# Design review: a minibinder against a Moraxella DUF4298 protein

The target is a DUF4298 domain-containing protein from Moraxella, possibly just one domain of it. All binding effects described here come from a model that predicts structures, and neither the structures nor the outcomes are laboratory measurements.

Target sequence: MLMSYASKQHHTVLNRLIEMQQLNDDIQAQTQQLKIMLKQIKQLQKQHARLDEFYQKEYQSLCLAYQNGDISEQDLDYVNEQAKTKGYSVLSEDGIWNVLIDAEQTQRALIKQLVNAL

Starting design, 74 residues: SNEEGRRMLRAHSREIKILKRQKAALEEKLAELRASGDNNIQAIEAAKFGIRSLMLGIDILEIKMLAIEQMMKQ

In silico complex, binder last:
Amino acid sequence: MLMSYASKQHHTVLNRLIEMQQLNDDIQAQTQQLKIMLKQIKQLQKQHARLDEFYQKEYQSLCLAYQNGDISEQDLDYVNEQAKTKGYSVLSEDGIWNVLIDAEQTQRALIKQLVNAL
Amino acid sequence: SNEEGRRMLRAHSREIKILKRQKAALEEKLAELRASGDNNIQAIEAAKFGIRSLMLGIDILEIKMLAIEQMMKQ
Repeated sequence: MLMSYASKQHHTVLNRLIEMQQLNDDIQAQTQQLKIMLKQIKQLQKQHARLDEFYQKEYQSLCLAYQNGDISEQDLDYVNEQAKTKGYSVLSEDGIWNVLIDAEQTQRALIKQLVNAL
Repeated sequence: SNEEGRRMLRAHSREIKILKRQKAALEEKLAELRASGDNNIQAIEAAKFGIRSLMLGIDILEIKMLAIEQMMKQ
């Protein structure tokens, strides 16, 4: 049984509207996730600045204290246990540096992507 | 003008190449410092700081180039 031309054209319009409604709703949902991400980025920037200040001002002297035995391996084990860390110690060679750099690089990659929206 | 935009892109591209060469040289120096076994924290951290500064400079120029390219599409 053949659908009439008007009925076939009506069905095509409704399918297009369904597709666009789904796209509209998906964009709305993704936009809400981006609003949450904006708040997370602000918090990340505050935390990064605090860790970077520690890294610039205190890291080298504390690494020397560890080398000299003033901070023991048991002391670092205690710190890691209290912090519940599963990662590298903050006194490890690349611990803090990798965290600071990854956060910076991730944010700059986001900026580069968002330039498309200008 | 688009000619001004292309001129800026070429200038930024040249500067990026220079900074990348400087960064590669510091990365090689950092690898040599780590391989020496001397555990020279001060020298290692100085090399890291240099690399971090060059990464920032390169990223800023790349962002500028992307923005210029976007404007030229307008």

The binder lays its second helix along a mostly helical target surface. At one end, binder I41 and E45 meet target Y55, Y59, Q60 and Q67, while binder K48 and the first helix's R34 reach an acidic target loop at E93 and D94. In the middle, binder R52 pairs with target D52 and E104. Farther along, binder D59 and E62 face a basic patch of target R108 and K112, and binder I63, L66 and Q70 follow the target toward its C-terminus.

Each candidate is made from, and compared with, the best design so far, called the template.

## The acidic loop and the flanks of the interface

I44K is computed to be favorable. The isoleucine only grazes target E93, whereas the lysine forms a salt bridge with it, so complementing the loop's charge is the likely benefit. Binder R52 also gains contact with target L100, and binder M55 with target I101. K44 enters the template.

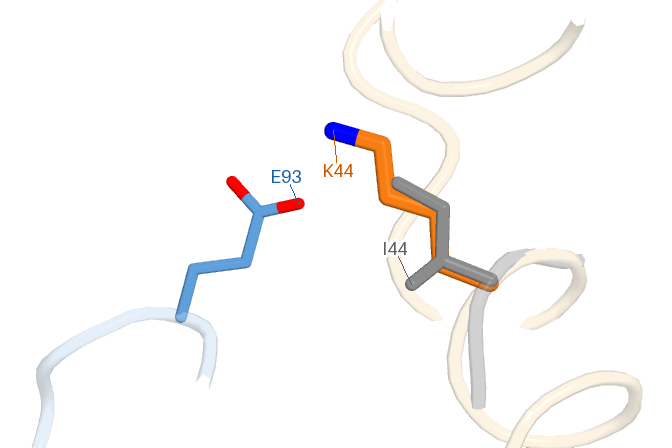
I44K beside target E93, with the old side chain in gray, the new one in orange and the target in blue. These views use one predicted model apiece and draw its polar contacts as dashes; the text counts only contacts that most of the models share.

E45A+I63A is computed to be strongly unfavorable. In the template, E45 hydrogen-bonds to target Y55 and rests against Y59 and Q60, while binder I63 lies against target I111 and K112. With both cut back to alanine, the binder cannot be placed reliably. Lost support on both flanks is a plausible cause, though either mutation could dominate.

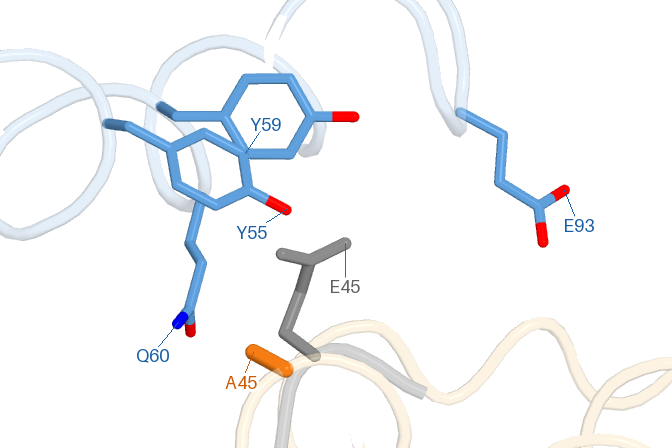
E45A with target Y55, Y59, Q60 and E93.

## The middle of the binding helix and its neighbors

For R52K+L56F, the computed effect is very unfavorable. Lysine keeps the arginine's salt bridges to target D52 and E104 and its contact with I101, but loses target L100. The phenylalanine only brushes target R108, where leucine sat snugly. Charge pairing survives, so poorer packing at either position may be responsible.

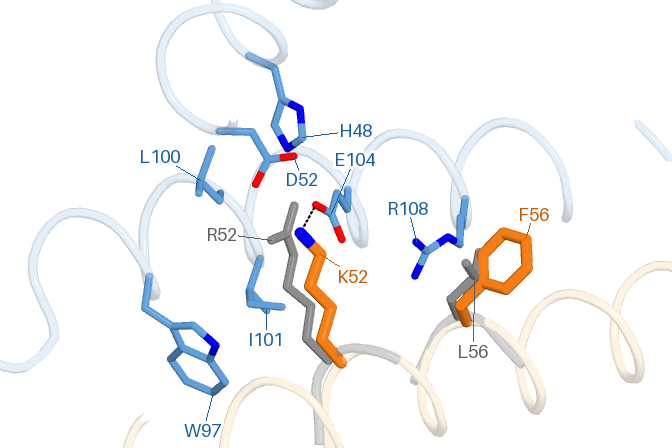
R52K+L56F among target D52, L100, I101, E104 and R108.

M55I is computed to be highly unfavorable. Methionine and isoleucine both lie against target I101 and Q105, so the contacts do not explain the result.

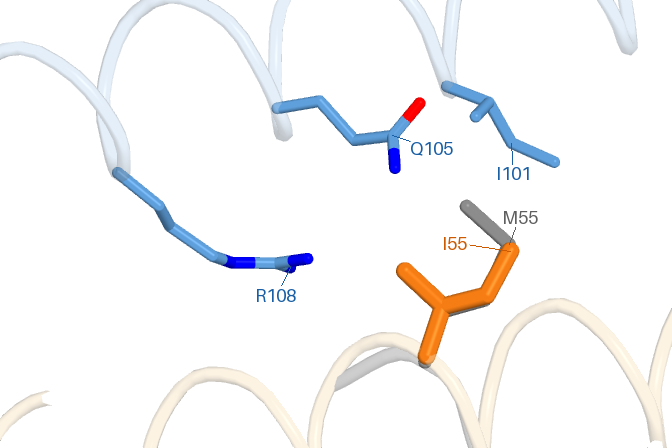
M55I with target I101, Q105 and R108.

The candidate K44N+I51H is computed to be strongly unfavorable. Neutral asparagine gives up the salt bridge to target E93, and histidine fails to keep the isoleucine's contact with target W97. Nearby packing shifts too: binder F49 picks up target Y55 and W97, while binder E45 loses target Y59 and binder R52 loses target L100. The gains apparently do not offset the losses.

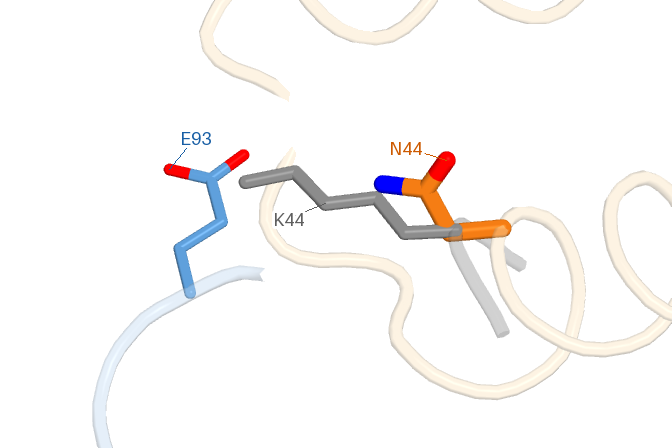
K44N beside target E93.

## The central acids and the basic patch

I41T+R52N comes out as very unfavorable in the computation. Template I41 touches target C63 and Q67, and R52 links target D52 and E104 while leaning on L100 and I101. Both replacements are smaller and uncharged, and the prediction yields no dependable binding arrangement from which to read new contacts.

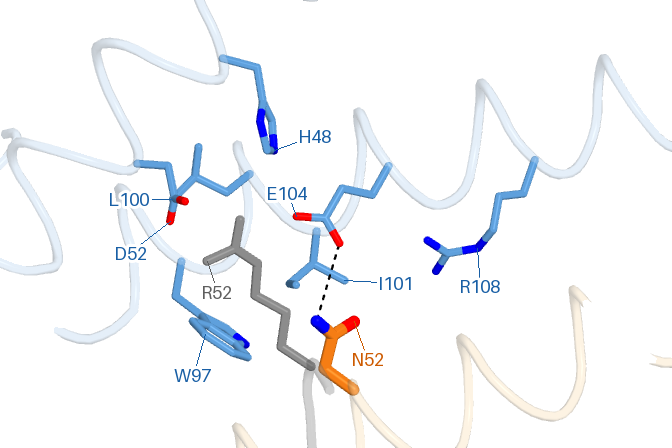
R52N with target D52, W97, L100, I101 and E104.

D59E is computed to be sharply unfavorable. Aspartate forms salt bridges with target R108 and K112 and a hydrogen bond with target Q105, while glutamate retains only R108. The charge is unchanged, which suggests that the extra methylene carries the carboxylate out of position between the basic side chains.

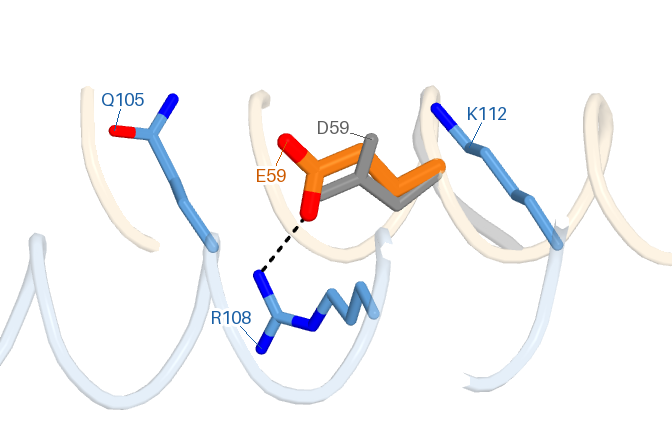
D59E with target Q105, R108 and K112.

On its own, R52N is computed to be strongly unfavorable. Asparagine hydrogen-bonds to target E104 and touches W97 and I101, but the salt bridges are gone, and binder M55 loses target I101 and Q105. A short, neutral side chain seems a poor substitute for a long cation here. This mutation could by itself account for the I41T+R52N result.

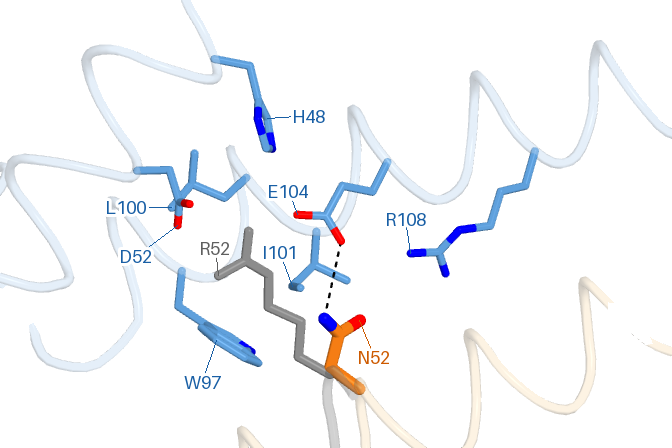
R52N among target H48, D52, W97, I101 and E104.

Combining R52H+D59E is computed to be highly unfavorable. The original residues pair with target D52 and E104 and with target R108 and K112, respectively, and the mutated binder has no trustworthy placement. Histidine is shorter than arginine and mostly neutral, so both charged regions are probably disturbed.

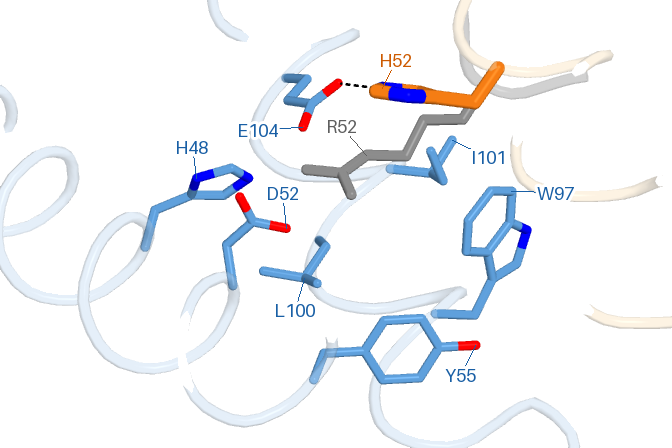
R52H with target D52, W97, L100, I101 and E104.

## From the outer edge along the helix

I41M is computed to be roughly neutral, and the template keeps I41. Methionine retains target C63 and trades target Q67 for Q60 and L64. This edge appears to accept either nonpolar shape.

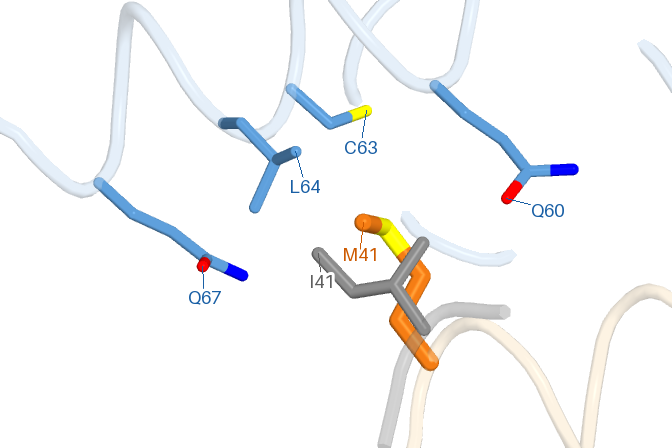
I41M with target Q60, C63, L64 and Q67.

The computed effect of R52S+D59E is strongly unfavorable. Serine hydrogen-bonds to target W97 in place of the arginine's salt bridges and nonpolar contacts, and distant binder Q70 loses target N116. Here the glutamate keeps target Q105 as well as R108, yet again misses K112. That missing bridge is common to both E59 candidates whose contacts can be read.

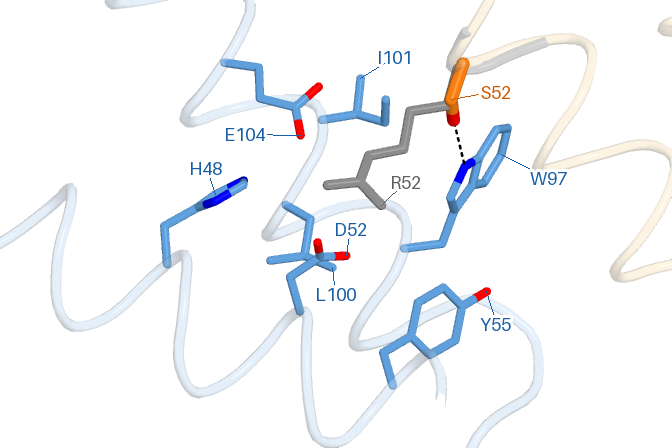
R52S with target D52, W97, L100, I101 and E104.

K48H+A67M is computed to be very unfavorable. Lysine forms a salt bridge with target D94 and a hydrogen bond with the backbone of target E93. Histidine replaces these with hydrogen bonds to target Y55 and D94, staying against W97. Methionine settles onto target V115, which alanine scarcely reaches. The lost charge at the loop is the likelier cost, although neither mutation is tested alone.

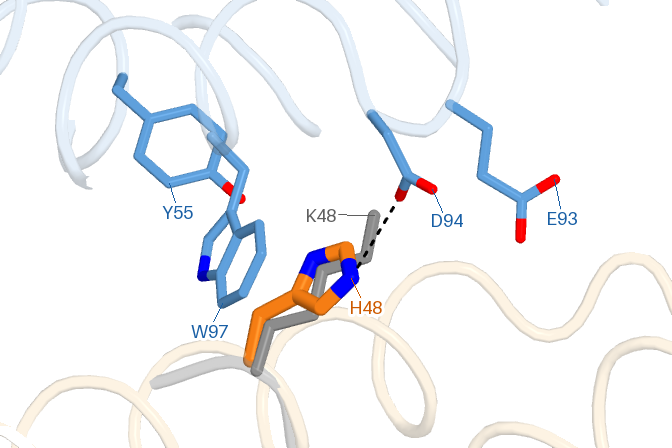
K48H with target Y55, E93, D94 and W97.

## The loop and the target's C-terminal helix

R34K+L56K is computed to be favorable. Arginine at 34 forms salt bridges with target E93 and D94, whereas lysine keeps the D94 bridge and rests against E93. At 56, lysine lies along target R108 as leucine does. These contacts offer no clear reason for the gain, and both mutations join K44 in the template.

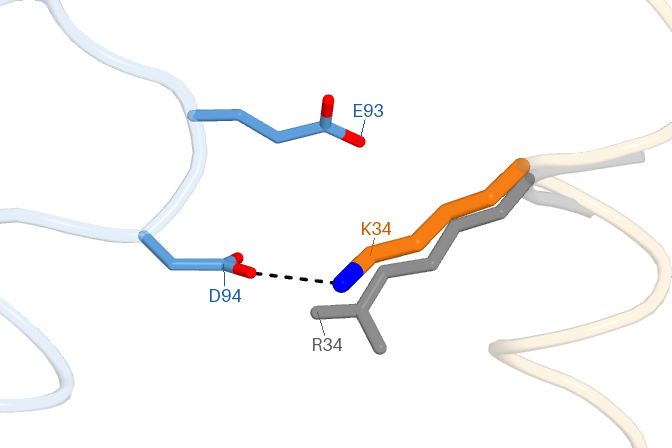
R34K beside target E93 and D94.

The pair M55I+A67V is computed to be favorable, and both are carried forward. Position 55 still touches target I101 and Q105. Valine makes the contact with target V115 that alanine hardly manages, binder Q70 also gains V115, and binder I41 gains target Q60. Fuller packing around V115 is a plausible explanation, given that M55I alone is highly unfavorable in the earlier prediction. However, the template has since acquired K34 and K56, so the valine's effect is not isolated.

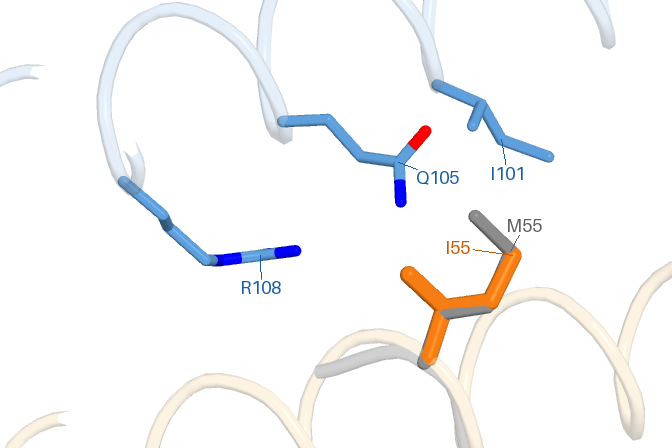
M55I beside target I101, Q105 and R108.

## Charged sites and the two ends of the interface

I51L+R52F is computed to be strongly unfavorable. Leucine largely loses the isoleucine's contact with target W97. Phenylalanine preserves the arginine's contacts with target L100 and I101 but cannot form salt bridges to D52 and E104. Nonpolar bulk alone seems insufficient at 52, though the change at 51 may share the cost.

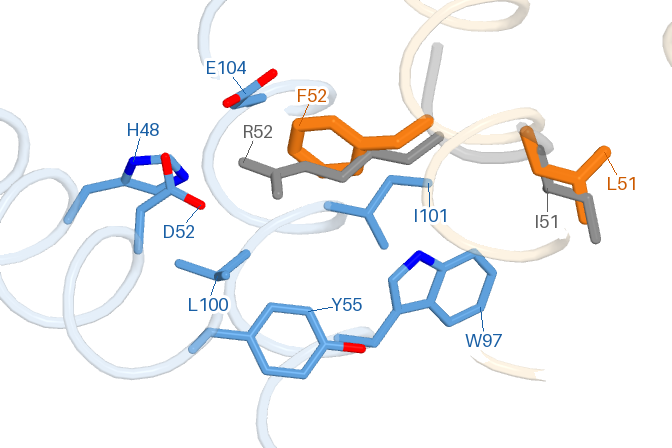
I51L+R52F among target D52, W97, L100, I101 and E104.

For I41K, the computed outcome is unfavorable. Isoleucine in this template sits against target Q60, L64 and Q67. Lysine instead meets target Y59 and C63, hydrogen-bonding to the tyrosine, while binder E45 loses its packing against target Y55 and Y59. The new bond may come at its neighbor's expense.

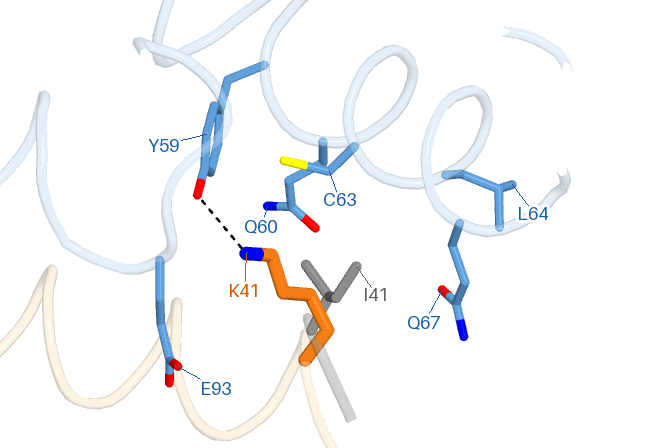
I41K with target Y59, Q60, C63, L64 and Q67.

K34H+D59W is computed to be highly unfavorable. The template pairs K34 with target D94 and D59 with target R108 and K112, and the candidate has no reliably predicted position on the target. Putting a bulky, uncharged ring at the basic patch is a likely problem, as is losing positive charge at the loop.

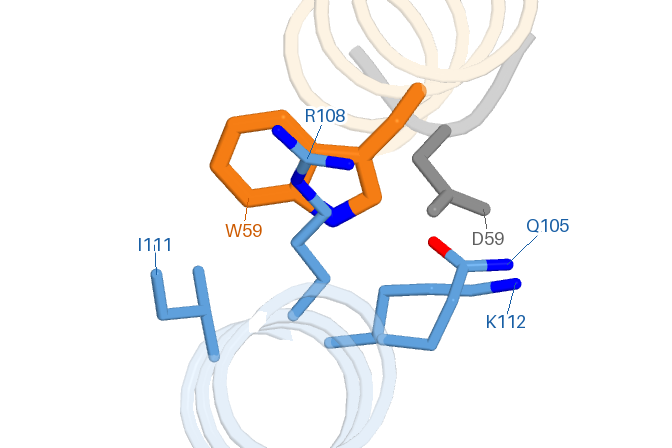
D59W with target Q105, R108, I111 and K112.

Q70V is computed to be about neutral, so Q70 stays. Valine keeps the contact with target V115 and drops the hydrogen bond to the backbone of target N116, which suggests that this bond is dispensable.

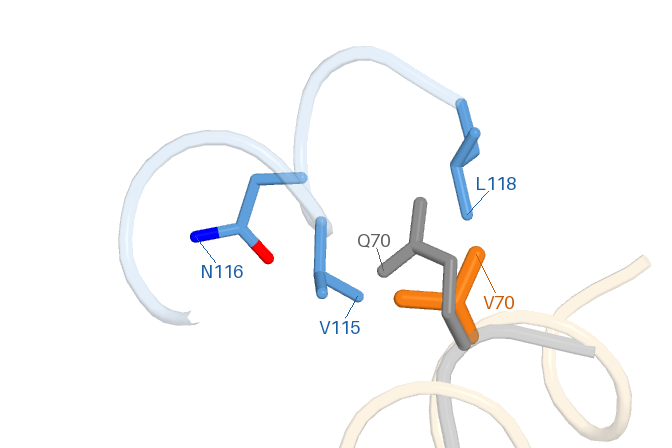
Q70V with target V115, N116 and L118.

## The whole interface

The best design is the template established by M55I+A67V, carrying R34K+I44K+M55I+L56K+A67V in all. It is computed to be far more favorable than the start, and its interface is predicted with confidence.

Final sequence: SNEEGRRMLRAHSREIKILKRQKAALEEKLAELKASGDNNIQAKEAAKFGIRSLIKGIDILEIKMLVIEQMMKQ

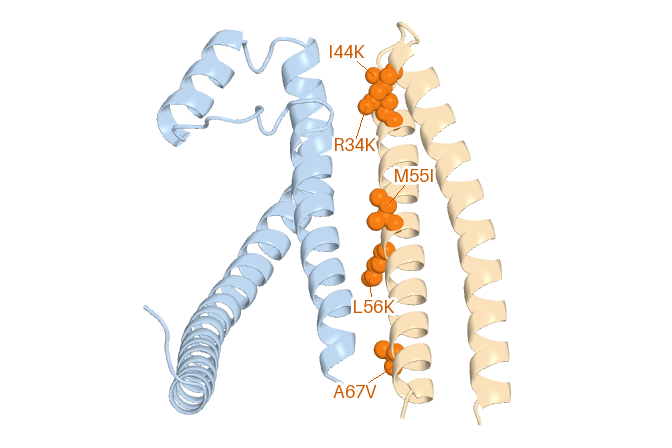
The final complex, with the target in pale blue, the binder in pale orange and side chains that differ from the start as orange spheres.

The predictions favor a helix that matches the target's charges with side chains of suitable reach. The clearest preferences are arginine at binder 52, spanning target D52 and E104 while touching L100 and I101, and aspartate at binder 59, between target R108 and K112. Lysines at binder 34, 44 and 48 suit the acidic loop, with the most direct evidence for 44.

Around these charges, the predictions favor a nonpolar residue at binder 41. On evidence from paired mutations only, they also favor binder E45 against the target tyrosines, I51 on target W97, I63 on target I111 and K112, and V67 on target V115. Binder 70 accepts glutamine or valine, while isoleucine at 55 appears to depend on the accompanying mutations.

The changes to avoid, by these predictions, are shortening or neutralizing binder R52, lengthening D59, placing lysine at 41, and trimming E45 and I63 together. Even a mutation that conserves charge can carry a large predicted cost on this surface.